Mutating a nanobody against an octopus lysozyme

The target was a lysozyme from an octopus (Octopodidae). Its site was a helical surface bordered by loops, with exposed hydrophobic side chains among polar ones.

Target sequence: MLKQLTVLAVLFITCLAAKRKFAGGPIPQDCLECMCQVESNCSVTLCKHGTGCGYFHLTFEEWIECGRLFGSWQKCANDLKCSSNCVQLYVVLYNYRCGVHTCEHFARTFNGGPENCQEDSTLPYWRKISKCLKYQ

Starting nanobody (VHH): QVQLVESGGGLVQAGGSLRLSCAASGFTSNYYVVAWYRQAPGKEREWVAAINIATGITKYADSVKGRFTISRDNAKNTVYLQMNSLKPEDTAVYYCYVLYLNEYWGQGTQVTVSA

Structure prediction before any mutation:
Amino acid sequence: MLKQLTVLAVLFITCLAAKRKFAGGPIPQDCLECMCQVESNCSVTLCKHGTGCGYFHLTFEEWIECGRLFGSWQKCANDLKCSSNCVQLYVVLYNYRCGVHTCEHFARTFNGGPENCQEDSTLPYWRKISKCLKYQ
Amino acid sequence: QVQLVESGGGLVQAGGSLRLSCAASGFTSNYYVVAWYRQAPGKEREWVAAINIATGITKYADSVKGRFTISRDNAKNTVYLQMNSLKPEDTAVYYCYVLYLNEYWGQGTQVTVSA
Repeated sequence: MLKQLTVLAVLFITCLAAKRKFAGGPIPQDCLECMCQVESNCSVTLCKHGTGCGYFHLTFEEWIECGRLFGSWQKCANDLKCSSNCVQLYVVLYNYRCGVHTCEHFARTFNGGPENCQEDSTLPYWRKISKCLKYQ
Repeated sequence: QVQLVESGGGLVQAGGSLRLSCAASGFTSNYYVVAWYRQAPGKEREWVAAINIATGITKYADSVKGRFTISRDNAKNTVYLQMNSLKPEDTAVYYCYVLYLNEYWGQGTQVTVSA
């Protein structure tokens, strides 16, 4: 019985680590889930220059700033871990204007950019995220 | 595996300078961000500065802009925080932070600025 509990605890811990859908960082997983849903219905997309691509509508320029992960914008943008890592990196670099570490401020920073995270233009995006979080 | 080794903290008089170092290892590429955070007693952790290792983009909190400089020595795989014109308000534990598919924290180094 104690050996079975130890094995189950180890398997449960490893299973929980494998269940983390998005990259780690300052943005919580439930926040990233809702950003994913609002951006793309959490689905892969076709990539076209001049627009965002993939799960988080990652632009080519955002992918470059993220360090050109996976060597391909299309591959990274359409991978949950890679694209969410780019979102995490973005807010570490650019959430300084808002200075607040909440899902609202992270989402508004990603949506509006470093200079516009407090602008009214980011509120429609945040309202969609906020609605999604209520049903989590 | 990622390892972070911080150094350079200490006691300094107001107006003085210190240089913090963060030696980072275990990365296969320049696919990460290094940041410095600080935490004063009884206060929340505060973002100070960040550098994107792959692009060289640097950013600073308004409270340190013009006084602190973040930089990297690629040959040594080390990130520096040069802190000039130090004030008593800069007194805190300073943490090196690396973001690469997950977040990694150093153990912290104490900076004390006396009046």

Numbering runs sequentially along each chain, without an antibody scheme. All structures, and whether each change helped or hurt binding, were computed and never checked by experiment.

Initially, the nanobody's CDR3 lay across target Asn85, Gln88, Leu89 and Val92 and the loop at Gly24 and Gly25. CDR1 reached target Leu69 and Leu89, while CDR2 met target Glu65, Leu93, Tyr94 and Tyr96. Each step mutated the incumbent, meaning the best nanobody so far.

Step 1 was p.Glu103Tyr in CDR3, where the glutamate rested against target Gly25. The variant ranked far lower and was dropped. Tyrosine touched both Gly24 and Gly25 of the target, so the contacts did not explain the loss. The missing charge or the added bulk may have mattered.

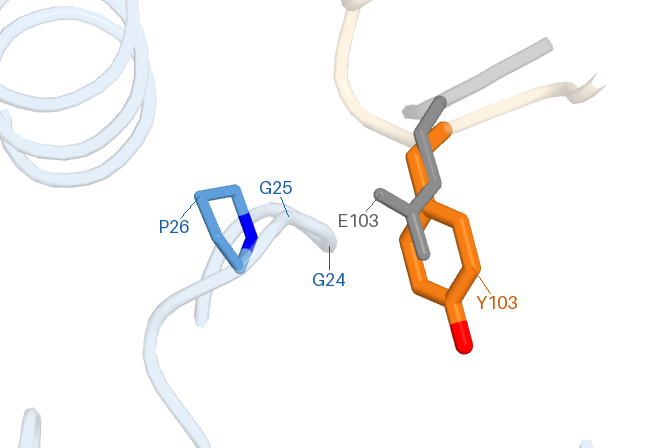
The p.Glu103Tyr mutation beside target Gly24, Gly25 and Pro26, with the old side chain gray, the new one orange and the target blue. Only one of the repeated predictions is pictured each time, with dashes for its possible hydrogen bonds; the text goes by what most predictions agree on, which may be fewer bonds.

Step 2, p.Tyr97Ile, replaced a CDR3 ring that lay against target Val92. Predicted affinity fell, and Tyr97 stayed. Isoleucine made no lasting target contact, while binder Thr55 lost target Glu65 and binder Leu99 lost target Gln88. The shorter, branched side chain probably could not span the gap.

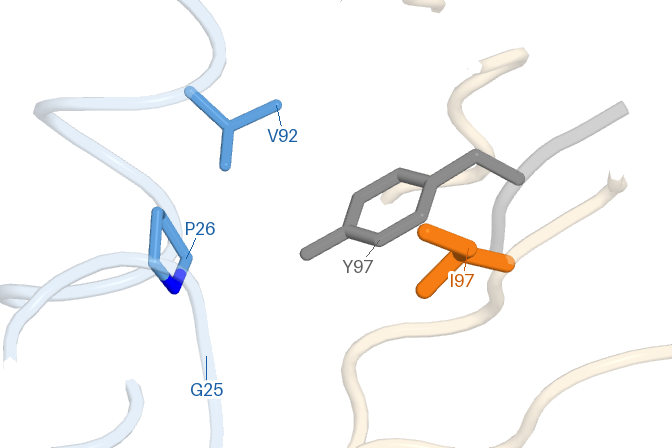
The p.Tyr97Ile mutation near target Gly25, Pro26 and Val92.

Step 3 combined p.Tyr32Val in CDR1, p.Asn52Ser in CDR2 and p.Asn102Asp in CDR3. Tyr32 had grazed target Leu89, Asn52 had hydrogen-bonded to the backbone of target Glu65, and Asn102 had brushed target Arg20, Gly24 and Asn85. The trio ranked higher and became the incumbent. Asp102 formed a salt bridge with target Arg20, whereas Val32 and Ser52 made only faint contacts. The Glu65 hydrogen bond disappeared, as did the contacts of binder Ile57 with target Glu65 and binder Leu99 with target Val92. The charge pair was a plausible contributor, but none of the three mutations was tested alone.

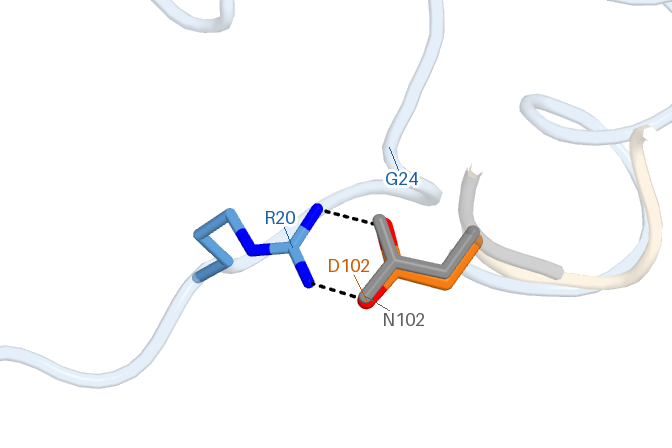
The p.Asn102Asp mutation with target Arg20 and Gly24.

Step 4 was p.Leu101Phe in CDR3. The leucine leaned on target Asn85, and its backbone hydrogen-bonded to that residue and to the backbone of target Gly24. The result was a predicted gain, and this variant took over as incumbent. Phe101 kept those interactions and also reached target Leu69, Lys81 and Cys82. Elsewhere, binder Trp47 gained target Asn95 and binder Ser52 settled against target Leu93. The broad ring probably covered nonpolar surface that leucine had left open.

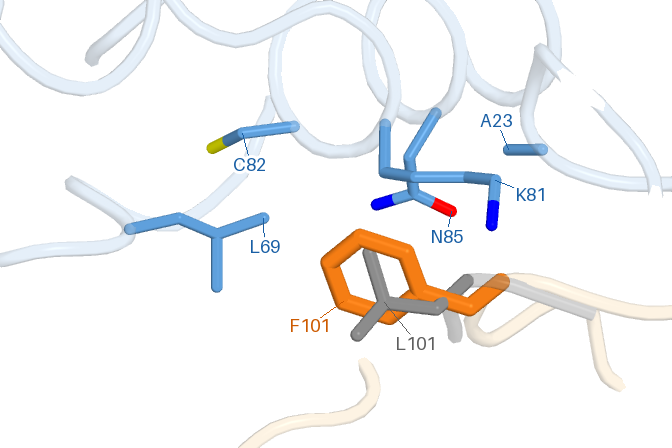
The p.Leu101Phe mutation among target Leu69, Lys81, Cys82 and Asn85.

Step 5 brought p.Ala35Gly in CDR1 together with p.Tyr100Phe and p.Phe101Asn in CDR3. Ala35 had lightly touched target Val92, Tyr100 had skimmed target Asn85, and Phe101 had occupied the patch just described. Predicted affinity fell steeply, so the incumbent stood. Asn101 retained only the backbone bond to target Gly24, and neither Gly35 nor Phe100 held a stable contact. Binder Val32 and Ser52 lost packing, although Tyr31 and Glu103 gained some. Removing the ring at 101 was a likely cause, but the other mutations could have contributed.

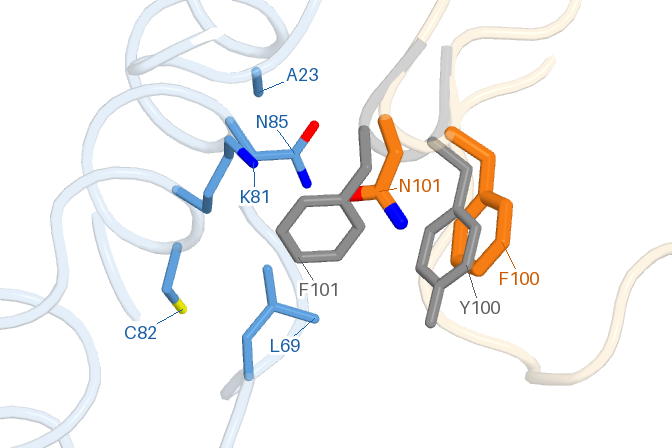
The p.Phe101Asn and p.Tyr100Phe mutations with target Leu69, Lys81, Cys82 and Asn85.

Step 6, p.Leu99Val, shortened a CDR3 side chain lying on target Gln88 and Leu89. It was predicted to be tolerated, with no advantage to carry forward. Valine kept Leu89 but lost Gln88, and binder Val33 picked up target Leu93. The Gln88 contact seemed dispensable or easily offset.

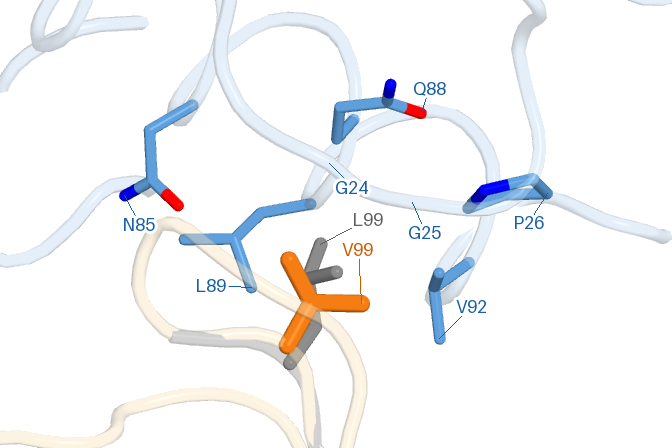
The p.Leu99Val mutation beside target Asn85, Gln88, Leu89 and Val92.

Step 7 made three CDR3 mutations, p.Tyr97Leu, p.Leu99Arg and p.Phe101Trp. On the target, the old residues had respectively covered Val92, the Gln88 and Leu89 pair, and the patch between Leu69 and Asn85. A large predicted loss followed, and none was kept. Leu97 only grazed target Val92, while Arg99 hydrogen-bonded to target Asn85 and the Gly24 backbone. Trp101 added target Phe70 but lost the backbone hydrogen bonds Phe101 had made, and binder Asp102 lost its salt bridge. The larger side chains may have displaced the loop, at a cost the new contacts could not repay.

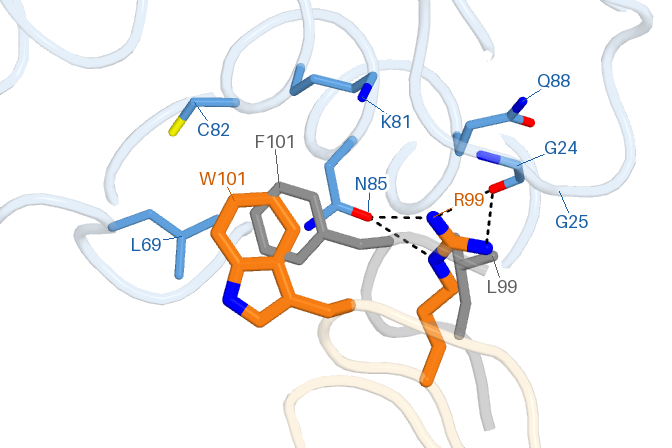
The p.Phe101Trp and p.Leu99Arg mutations with target Gly24, Leu69, Lys81, Asn85 and Gln88.

Step 8 was p.Val32Leu in CDR1, where the incumbent's valine sat against target Cys66 and Leu89. The ranking hardly moved, and valine remained. Leucine had no consistent target contact, which suggested that packing here contributed little.

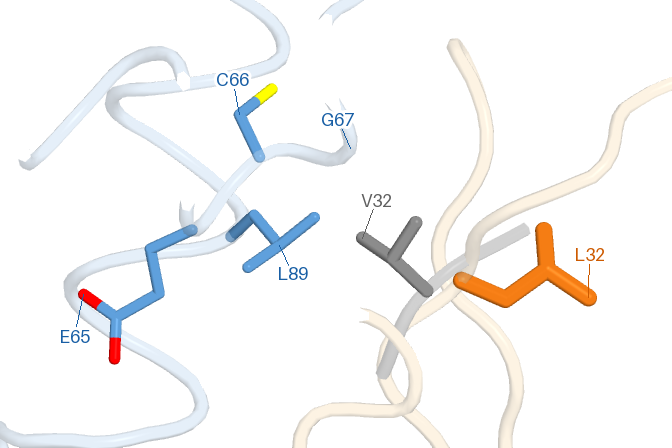
The p.Val32Leu mutation near target Glu65, Cys66, Gly67 and Leu89.

Step 9 spanned the CDRs with p.Val33Ile, p.Ala54Leu and p.Phe101Gln. Val33 had contacted target Leu89 and Val92, Ala54 had brushed target Ile64, Glu65 and Gly67, and Phe101 had filled its patch beside target Asn85. This set ranked far below the incumbent and was discarded. Ile33 added target Leu93 and Leu54 met target Gly67, but Gln101 kept only the backbone bond to target Gly24. As in step 5, a polar amide in place of the ring was the leading suspect, though it was not isolated.

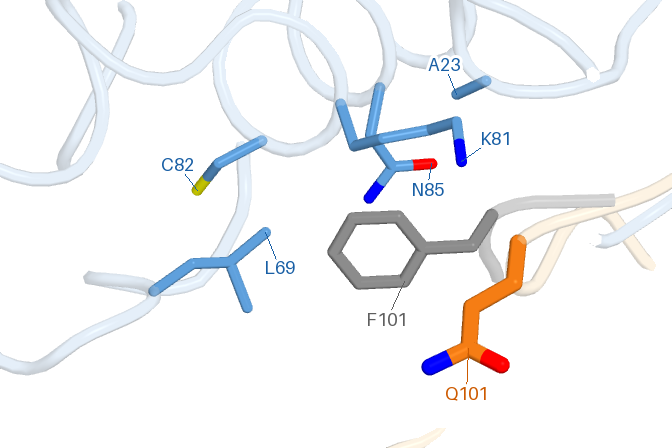
The p.Phe101Gln mutation among target Leu69, Lys81, Cys82 and Asn85.

Step 10, p.Val32Gln, put a polar side chain where CDR1 met target Cys66 and Leu89. Predicted affinity was about level, leaving the incumbent in place. Glutamine kept both contacts and added target Leu69, while binder Trp47 lost target Asn95 and binder Ala50 lost target Leu93. Position 32 again appeared permissive.

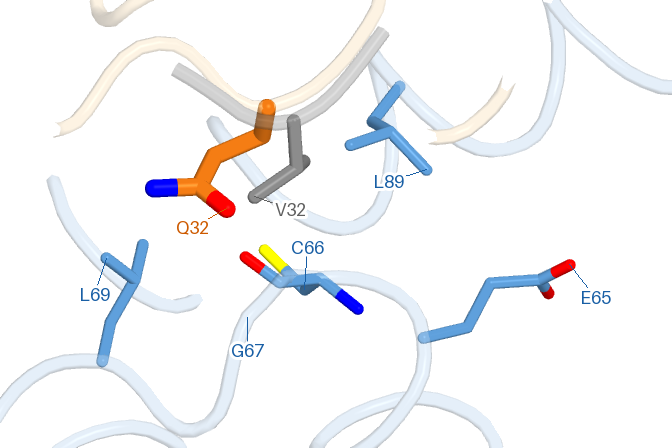
The p.Val32Gln mutation with target Cys66, Leu69 and Leu89.

Step 11, p.Tyr97Phe, removed the hydroxyl from the CDR3 ring resting on target Val92. The mutation was predicted to be neutral and was not adopted. Phenylalanine preserved that contact. Taken with step 2, this suggested that the ring's reach mattered and the hydroxyl did not.

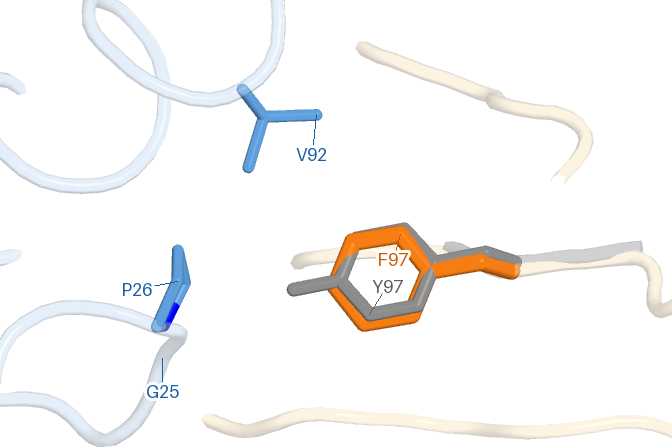
The p.Tyr97Phe mutation near target Gly25, Pro26 and Val92.

Step 12 joined p.Val33Leu in CDR1, p.Lys59Phe in CDR2 and p.Asp102Trp in CDR3. Val33 had touched target Leu89 and Val92, Lys59 had lain along target Tyr94 and Tyr96, and Asp102 had paired with target Arg20. The combination was predicted to be severely damaging and was rejected. The variant could not be placed reliably on the target, so no contacts were available to explain why. Crowding from three larger side chains was one possibility.

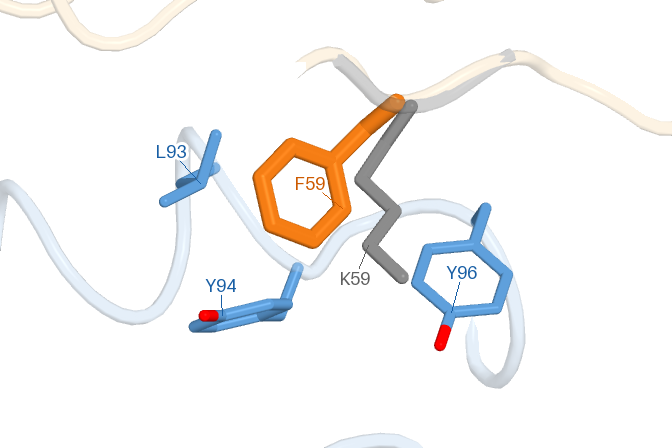
The p.Lys59Phe mutation, with the variant overlaid on the incumbent's pose, beside target Leu93, Tyr94 and Tyr96.

Step 13, p.Asp102Glu, lengthened the CDR3 acid paired with target Arg20. It ranked about even, so aspartate stayed. Glutamate formed the same salt bridge, presumably because the flexible side chains absorbed the extra length.

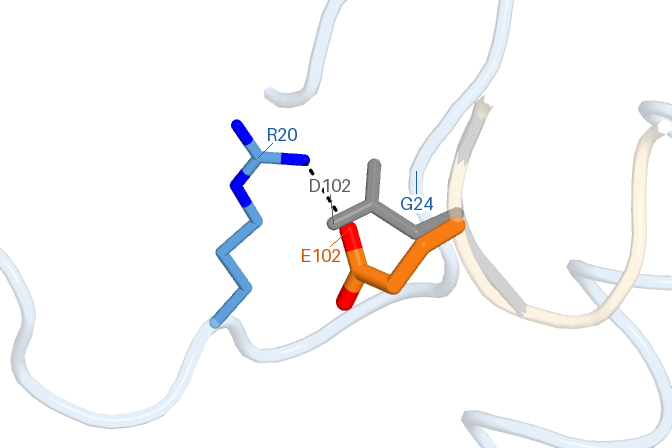
The p.Asp102Glu mutation with target Arg20 and Gly24.

Step 14, p.Asp102Ile, exchanged that same partner of target Arg20 for a hydrocarbon side chain. Predicted affinity was essentially unchanged, and the incumbent held. Isoleucine merely brushed the arginine. The salt bridge therefore looked dispensable, perhaps because pairing charges also costs them hydration, and this cautioned against crediting it for step 3.

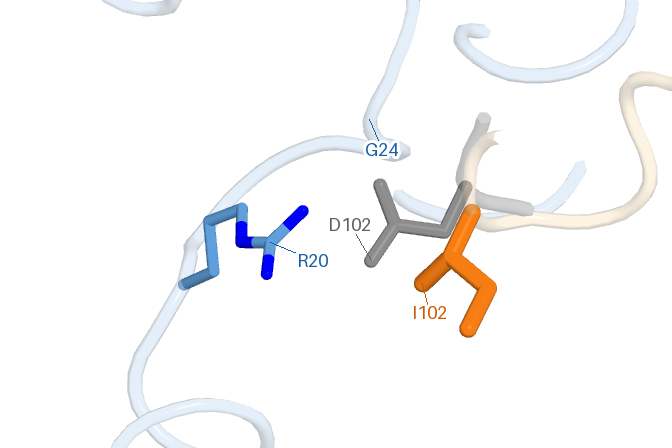
The p.Asp102Ile mutation with target Arg20 and Gly24.

Step 15 combined p.Val32Asn in CDR1, p.Lys59Tyr in CDR2 and p.Glu103Ile in CDR3. Val32 had met target Cys66 and Leu89, Lys59 target Tyr94 and Tyr96, and Glu103 target Gly25. The variant ranked lower and was set aside. Asn32 loosened its contacts, Ile103 still touched target Gly25, and Tyr59 added target Leu93 and a hydrogen bond to target Tyr94. These contacts gave no clear explanation. Losing Glu103 echoed step 1, but the three effects could not be separated.

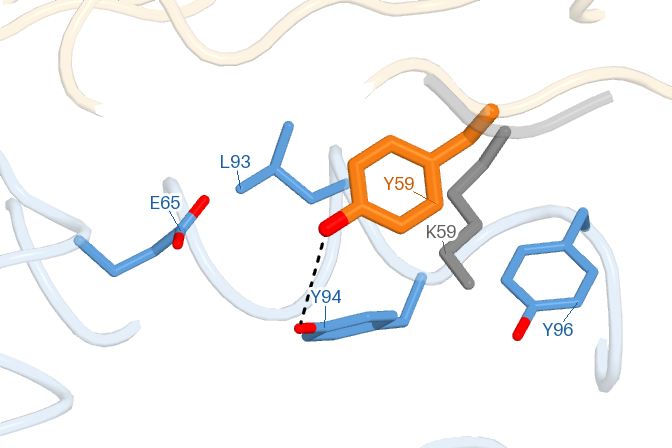
The p.Lys59Tyr mutation near target Glu65, Leu93, Tyr94 and Tyr96.

The best design overall was the incumbent from step 4, carrying p.Tyr32Val, p.Asn52Ser, p.Leu101Phe and p.Asn102Asp. It ranked far higher than the start, and its interface was predicted with confidence.

Final nanobody: QVQLVESGGGLVQAGGSLRLSCAASGFTSNYVVVAWYRQAPGKEREWVAAISIATGITKYADSVKGRFTISRDNAKNTVYLQMNSLKPEDTAVYYCYVLYFDEYWGQGTQVTVSA

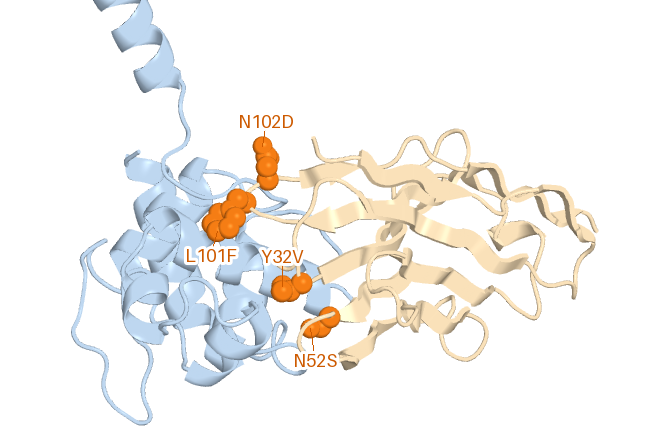
The whole final complex, with the target pale blue, the binder pale orange and the side chains that differ from the start as orange spheres.

For this target, the predictions favored phenylalanine at binder position 101, set against target Leu69, Lys81, Cys82 and Asn85 with its backbone bonded to Gly24 and Asn85. They also favored an aromatic ring at 97, either tyrosine or phenylalanine, reaching target Val92. Modest aliphatic residues covered target Leu89, with valine at 33 and leucine or valine at 99. Framework Trp47, never mutated, bonded to the backbone of target Val92 and joined binder Lys59 against target Tyr96. Position 103 did best as glutamate, while 32 and 102 each accepted both polar and nonpolar residues.

The predictions disfavored isoleucine at 97 and tyrosine at 103. With less certainty, since the mutations came in groups, they also argued against amides or tryptophan at 101, arginine at 99 and aromatics at 59. Extra contacts alone were no reliable sign of higher predicted affinity.